The target is a bacterial toxin of the BrnT family.

Target sequence: MAITYDFAKSVKNVDQRGLSFGLVHRFDWDSALILVDNRREYNEARYQALGTIENRLHMLVFTMRGDDIRVISLRKANGREKARYEEARPRID

Starting minibinder sequence: SEKEKSSILNEEEKMLLEILAAKYMSLVRSGGKSKKIRREIRAVLKKIGKKGRALAKLIKELLKRPEDYDPEEVAEKMRETYLAAQ

Predicted complex (target, then binder):
């Protein structure tokens, strides 16, 4: 599985949010919550994932290109998304 | 080929160039005046190493007429300059 993305869009994301798309290489997929992207009406399927990068929860939007992930956007999770992530986690007994 | 790491940027190189481009854009927004941003740019150029000299020259040229280049052009020129540099 490889991570791909548009270089200029990653630069814009660093400029606007301080987050390189390259950080997705550190995304914790094992603990991630995969969400349906409401914008699937477009020509390509999009997915959302709530998962941690360096112990901070992020919202990742991506598409699949074969077995490769194409990064569309990356930002820190907001409070509502954090609550959703915690609700979906299995209880530890 | 395009996917070989030696013929394209590796992830660390991409991240350094992304940071450099973003800080250049911040410097332009400040009217070129921010000593803090200039210091940060120099620090990134040091992390880039030998190829940082070519990027420093590019930044000086871009700053002569910053309105002539949009952010995508700046990002691509930095990538091209880095890959071409010795």
């Amino acid at each position: 599985m490889a991570i791909t993305y548009d270089f200029a869009k990653s630069v814009k994301n660093v400029d606007q949010r301080g987050l390189s798309f390259g950080l997705v290489h550190r995304f914790d997929w094992d603990s991630a919550l995969i969400l349906v992207d409401n914008r699937r009406e477009y020509n390509e399927a999009r997915y959302q994932a709530l998962g941690t990068i360096e112990n901070r929860l992020h919202m990742l939007v991506f598409t699949m290109r074969g077995d490769d992930i194409r990064v569309i956007s990356l930002r820190k999770a907001n409070g509502r998304e954090k609550a959703r992530y915690e609700e979906a986690r299995p209880r530890i007994d | 080929s395009e996917k070989e790491k030696s013929s394209i940027l590796n992830e660390e190189e991409k991240m350094l160039l992304e940071i450099l481009a973003a800080k250049y854009m911040s410097l332009v927004r400040s009217g070129g005046k921010s000593k803090k941003i200039r210091r940060e740019i120099r620090a990134v150029l040091k992390k880039i190493g030998k190829k940082g000299r070519a990027l420093a020259k590019l930044i000086k040229e871009l700053l002569k007429r910053p309105e002539d280049y949009d952010p995508e052009e700046v990002a691509e020129k930095m990538r091209e300059t880095y890959l071409a540099a010795q």

The structures and effects described here come from computation, so they are plausible predictions that no measurement has confirmed.

Our first mutant has tyrosine in place of the binder's Glu18, on helix 2. In the starting design, our reference for now, this glutamate hydrogen-bonds to the target's Ser10 and Ser20 and lies against its Phe7, Ser10 and Val11. Computed binding goes down. The mutant cannot be placed reliably on the target, but a bulky ring is probably a poor substitute for a carboxylate that accepts hydrogen bonds from several directions.

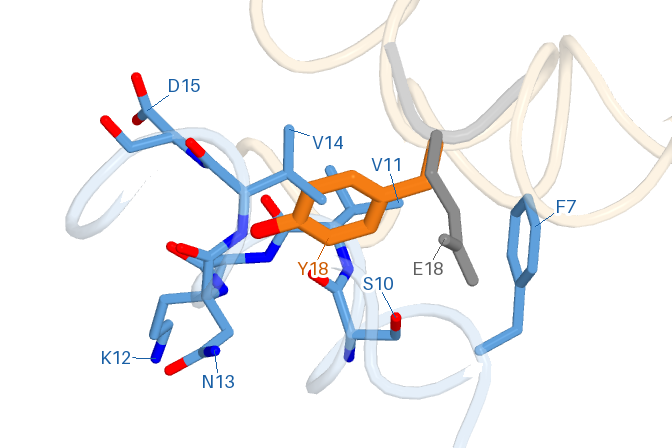
Tyrosine (orange) in place of binder Glu18 (gray), overlaid on the reference pose, with target residues in blue, including Phe7, Ser10 and Val11. Each close-up shows one of several predicted models, with close polar atoms joined by dashes; only those that persist from model to model count as bonds in the text.

Next come isoleucine in place of Glu2, on binder helix 1, and serine in place of Met25, on helix 2. Glu2 has no lasting contact, while Met25 rests on the target's Val11 and Asp15. The modelled interaction gets weaker, and no clear binding arrangement emerges. Serine may be too short to cover the surface that methionine reaches, though we cannot separate the two replacements.

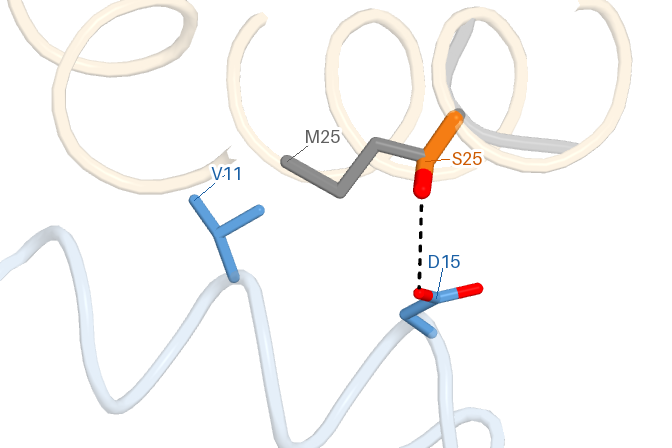
Serine in place of binder Met25, beside target Val11 and Asp15.

Now take glutamate in place of Ser7, on binder helix 1, with leucine in place of Ala75, on helix 5. The serine has no regular partner, and the alanine sits against the target's Phe7, Ala8 and Val11. This pair is expected to reduce affinity. With the complex uncertain, we can only suggest that leucine's shape fits poorly or that the added charge is unfavorable.

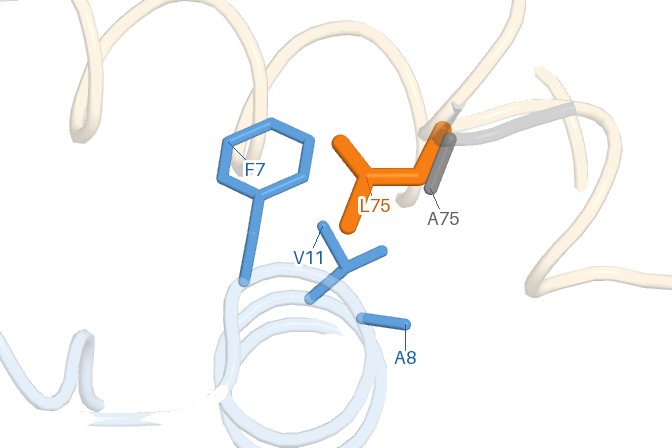
Leucine in place of binder Ala75, overlaid on the reference pose near target Phe7, Ala8 and Val11.

Another mutant combines glutamine in place of that same Ala75 with tyrosine in place of Arg29, a helix 2 residue that forms a salt bridge with the target's Asp15. We expect a weaker binder. Its contacts are unresolved, but tyrosine cannot supply the positive charge, and glutamine brings a polar amide to a nonpolar patch. Either could be responsible.

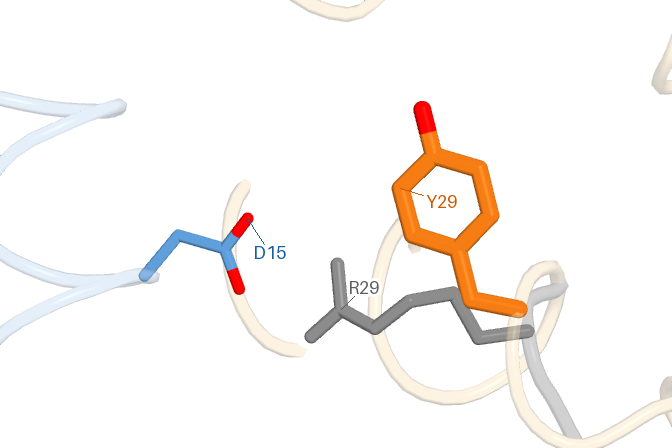
Tyrosine in place of binder Arg29, overlaid on the reference pose beside target Asp15.

Isoleucine in place of Glu2 returns, this time with valine in place of the binder's Glu11, on helix 2. That glutamate touches the target's His25 and hydrogen-bonds to it. Computed binding goes up, and this mutant becomes the reference. The new valine lies against His25 without the hydrogen bond, Ile2 makes no consistent contact, and binder Met25 loses touch with the target's Val11. These contacts don't readily explain the gain. Perhaps a compact nonpolar neighbor suits the histidine ring, but neither replacement can take sole credit.

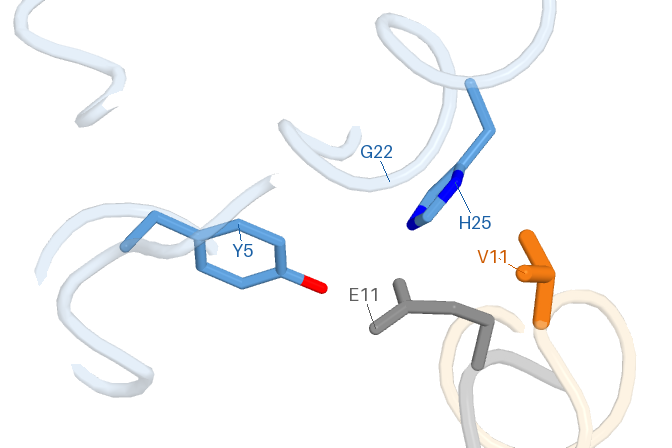
Valine in place of binder Glu11, with target Tyr5, Gly22 and His25.

On this reference, consider glutamate in place of Met15 and phenylalanine in place of Tyr82. Met15, on binder helix 2, nestles against the target's Ser20, Gly22 and Leu23, whereas Tyr82, on helix 5, has no stable contact. The pair weakens the modelled interaction. There is no dependable structure to inspect, though putting a charge where methionine fits against the target would plausibly be costly.

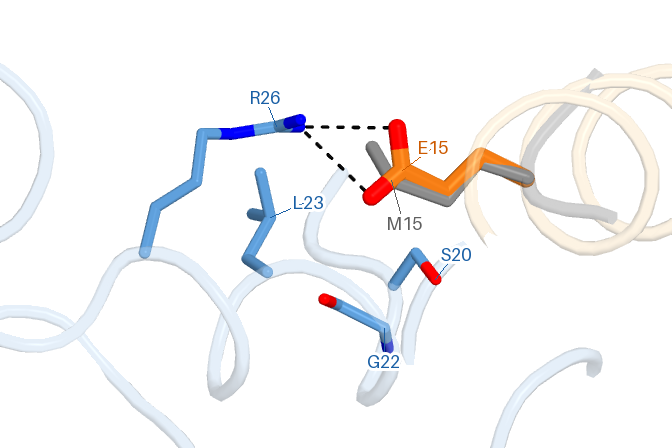
Glutamate in place of binder Met15, with target Ser20, Gly22, Leu23 and Arg26.

What about leucine in place of Ile19 together with glutamine in place of Arg29, both on binder helix 2? Ile19 only grazes the target's Val14, and Arg29 pairs with its Asp15. Computed binding drops sharply, leaving the binder's placement in doubt. Glutamine is polar but neutral, so the missing salt bridge is a likely cause, although the altered branching at position 19 may also matter.

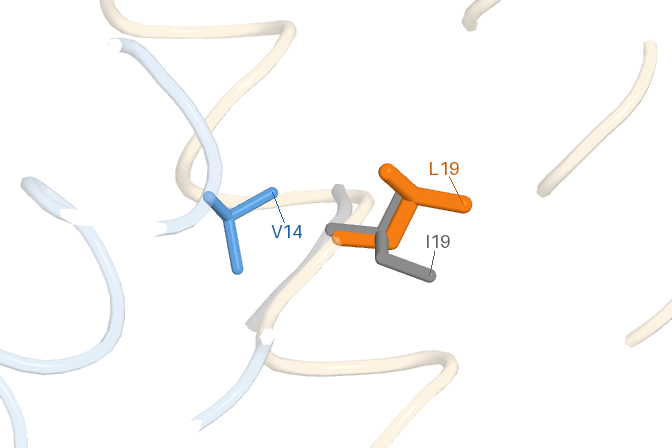
Leucine in place of binder Ile19, overlaid on the reference pose near target Val14.

Here is glutamate in place of Met15 by itself, again removing the side chain that meets the target's Ser20, Gly22 and Leu23. It is expected to reduce affinity. The geometry is again unsettled, but we now know that this replacement lowers predicted binding without any change at binder position 82. Presumably the carboxylate would have to shed water here and gets too little in return.

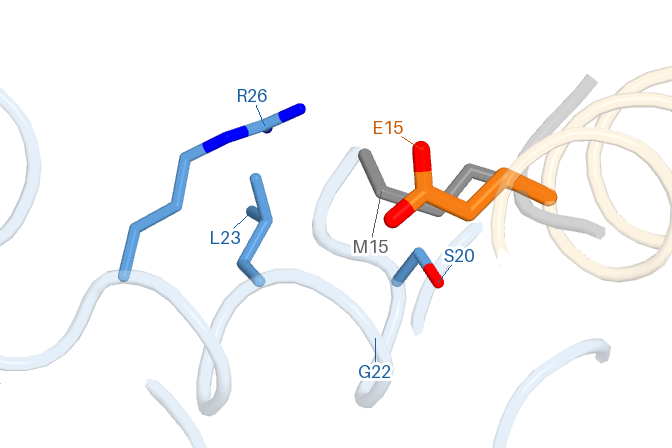
Glutamate alone in place of binder Met15, near target Ser20, Gly22 and Leu23.

Staying on binder helix 2, we have leucine in place of Lys14 and asparagine in place of Arg29. The lysine brushes the target's Tyr5 and Phe7, and the arginine bridges to its Asp15. The modelled interaction gets weaker. No trustworthy complex shows whether leucine reaches those rings, and any benefit may be outweighed by offering the aspartate only a short, uncharged asparagine.

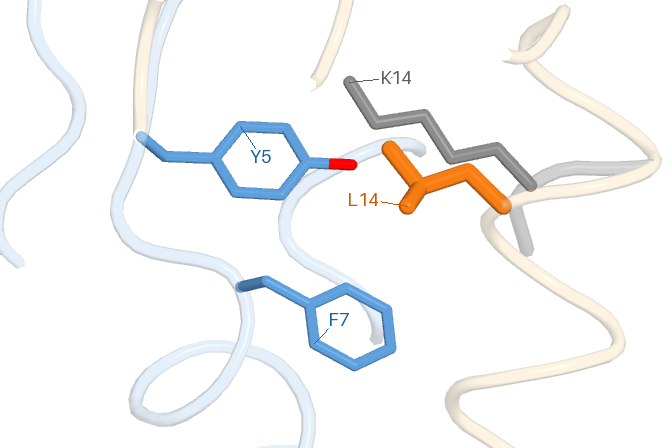
Leucine in place of binder Lys14, beside target Tyr5 and Phe7.

The next mutant has only glutamate in place of Ser26, a helix 2 residue in light contact with the target's Asp15. It is expected to be a much weaker binder. Although the new contacts cannot be assigned, the chemistry suggests repulsion: a longer, negative side chain arrives beside a negative target residue, and it might also compete for the binder's own Arg29.

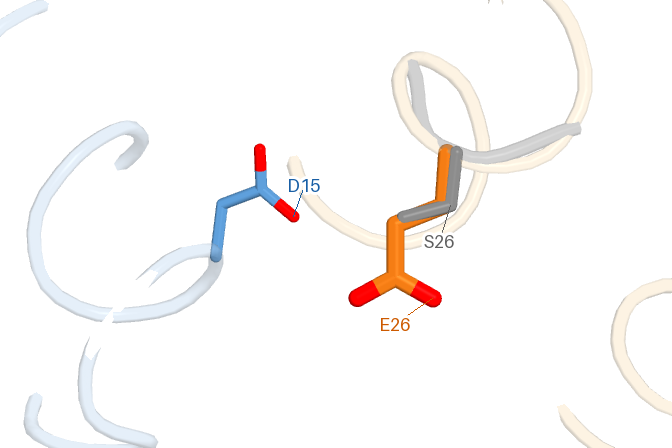
Glutamate in place of binder Ser26, overlaid on the reference pose next to target Asp15.

Now we have asparagine in place of both Met15 and Ser26 of the binder. The methionine covers the target's Ser20, Gly22 and Leu23, and the serine just reaches its Asp15. Computed binding falls a long way, with no well-defined complex. Asparagine probably lacks the reach and nonpolar surface useful at position 15, and it could crowd position 26, but their shares are unknown.

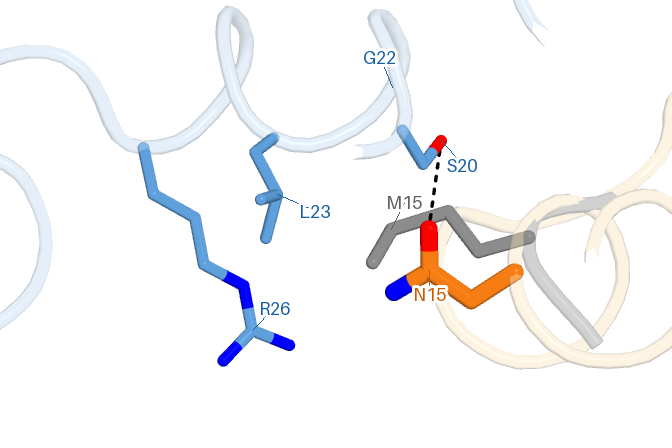
Asparagine in place of binder Met15, with target Ser20, Gly22, Leu23 and Arg26.

We turn to threonine in place of Asp70, in a binder loop, and isoleucine in place of Ala75. Asp70 has no persistent contact, and in the current reference Ala75 touches just the target's Val11. The combination is expected to enhance affinity, so both replacements join the reference. Thr70 still has no regular partner, while Ile75 fits against the target's Phe7, Ala8 and Val11. Fuller coverage of this nonpolar patch is the likely reason, though isoleucine is not tested alone. Recall that the mutant with leucine here fares worse: the branching may matter, or the accompanying replacements may make the difference.

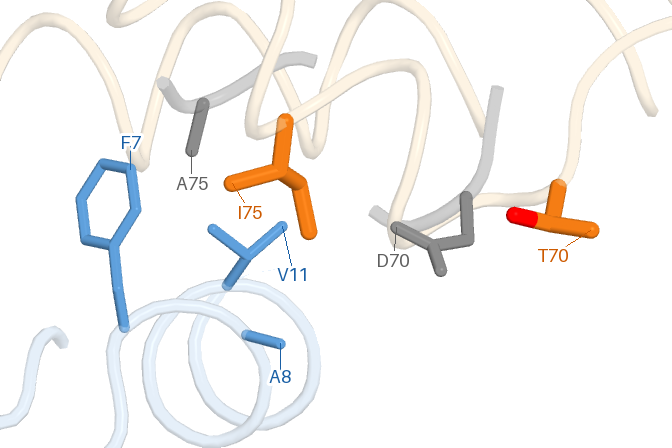
Isoleucine in place of binder Ala75 and threonine in place of Asp70, with target Phe7, Ala8 and Val11.

From there, phenylalanine in place of binder Arg29 changes only the salt bridge partner of the target's Asp15. The modelled interaction becomes far weaker, and the binder has no convincing position. An aromatic ring offers no positive charge, so this single replacement supports our suspicion that losing the ion pair also hurts the earlier mutants at position 29.

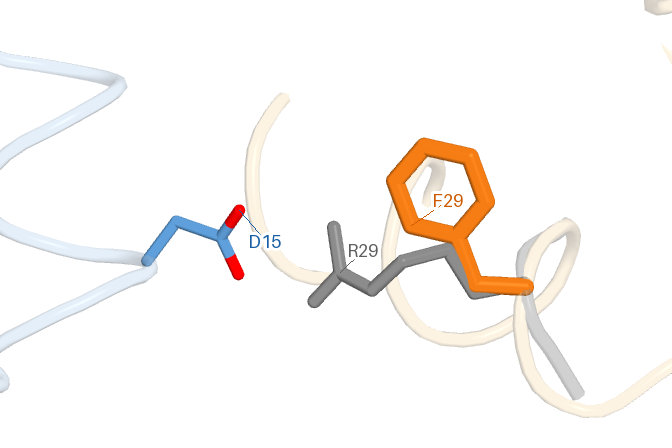
Phenylalanine in place of binder Arg29, overlaid on the reference pose beside target Asp15.

Next is leucine in place of binder Glu18. In this reference, the glutamate hydrogen-bonds to the target's Tyr5, Ser10 and Ser20 and presses against its Phe7, Ser10 and Val11. Computed binding goes down steeply. We cannot say where leucine settles, but its side chain can make none of those hydrogen bonds, which suggests that nonpolar contact alone is insufficient here.

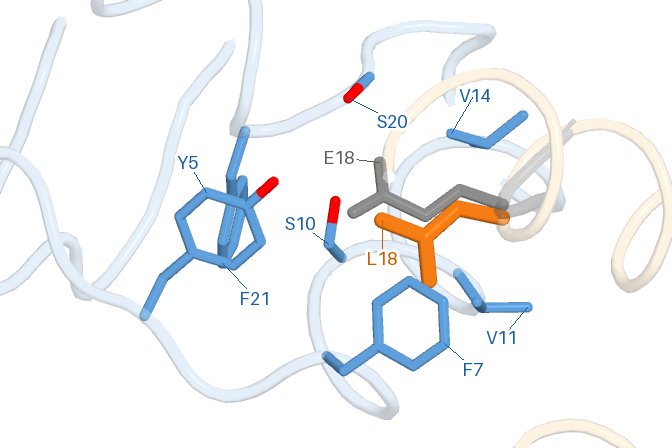
Leucine in place of binder Glu18, overlaid on the reference pose among target Tyr5, Phe7, Ser10, Val11 and Ser20.

Histidine in place of that same hydrogen-bonding Glu18 comes with arginine in place of Glu72, which skims the target's Ala8 and Lys12 from binder helix 5. Together they are expected to reduce affinity greatly, and the predicted arrangement is unreliable. Histidine can form hydrogen bonds, but probably cannot mimic a carboxylate's charge and geometry. The arginine may also repel the target's lysine.

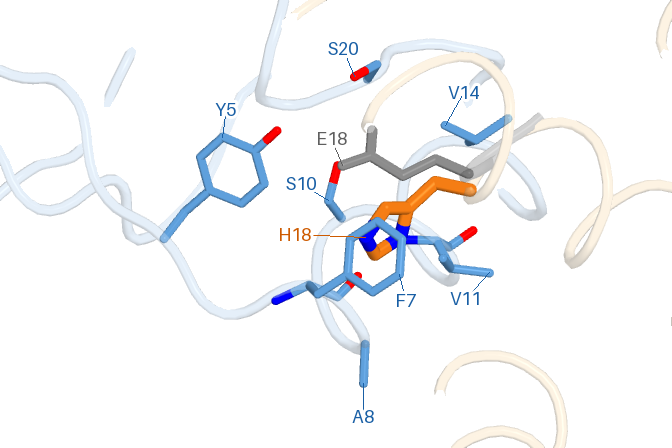
Histidine in place of binder Glu18, overlaid on the reference pose near target Tyr5, Phe7, Ser10 and Ser20.

Consider tyrosine in place of both Glu18 and Ala21 on binder helix 2. Glu18 links the target's Tyr5, Ser10 and Ser20, and Ala21 sits against its Val11. The prediction is a far weaker binder, with no clear fit to the target. The polar network is probably disrupted, and two large rings may hold the helix away from the surface.

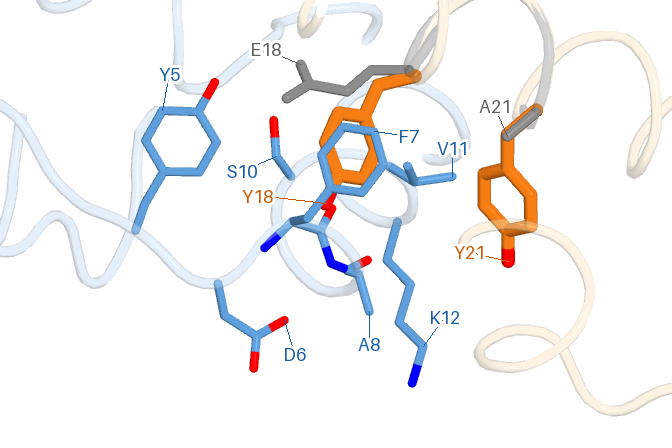
Tyrosines in place of binder Glu18 and Ala21, overlaid on the reference pose with target Tyr5, Phe7, Ser10 and Val11.

Back on binder helix 5, we have leucine in place of Arg79, which makes only glancing contact with the target's Phe7. The modelled interaction gets much stronger, and this mutant becomes the reference. Leu79 lies against Phe7, and the binder's Ile2, Ser6 and Lys14 now close in on the same ring. A compact hydrophobic side chain likely suits this spot better than a long charged one, helping helices 1, 2 and 5 form a pocket around the phenylalanine.

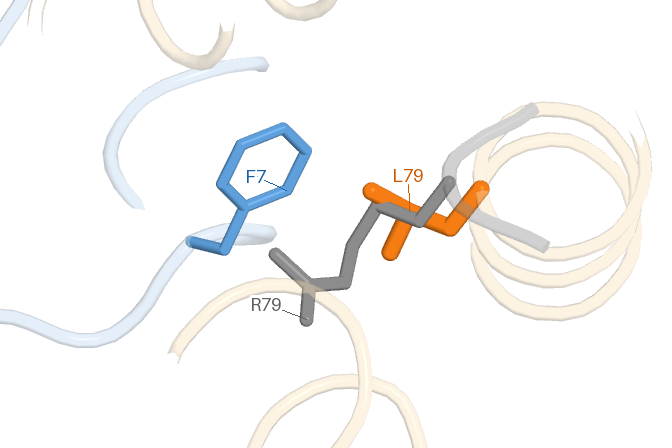
Leucine in place of binder Arg79, beside target Phe7.

That mutant is the best of the series, with computed binding far above that of the starting design. It carries isoleucine in place of Glu2, valine in place of Glu11, threonine in place of Asp70, isoleucine in place of Ala75 and leucine in place of Arg79.

Its sequence: SIKEKSSILNVEEKMLLEILAAKYMSLVRSGGKSKKIRREIRAVLKKIGKKGRALAKLIKELLKRPEDYTPEEVIEKMLETYLAAQ

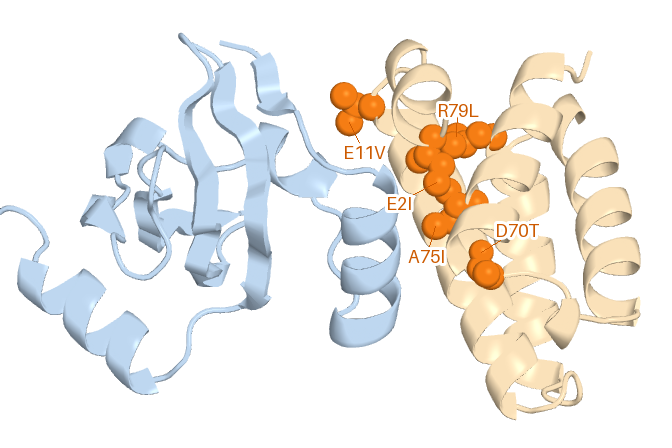
The whole final complex, with the target pale blue, the binder pale orange and side chains that differ from the start as orange spheres.

So what does this target want from a binder? The predictions favor a largely nonpolar enclosure for its Phe7 and neighboring Ala8 and Val11. Leucine at binder position 79 has the clearest support, with isoleucine at 75 beside it. Along binder helix 2, they favor glutamate at 18 to hydrogen-bond with the target's Tyr5, Ser10 and Ser20, arginine at 29 to pair with its Asp15, and methionine at 15 against its Ser20, Gly22 and Leu23. The best design also has valine at 11 against the target's His25, and small alanines at 21 and 22 with methionine at 25 along the target's helix, though none of these is tested alone.

The predictions argue against a negative charge at binder position 15 or 26, a ring or purely nonpolar side chain at 18, and an uncharged residue at 29. Added hydrophobic surface appears to help where it meets the target's nonpolar patch, provided the hydrogen bonds of Glu18 and the salt bridge of Arg29 stay intact.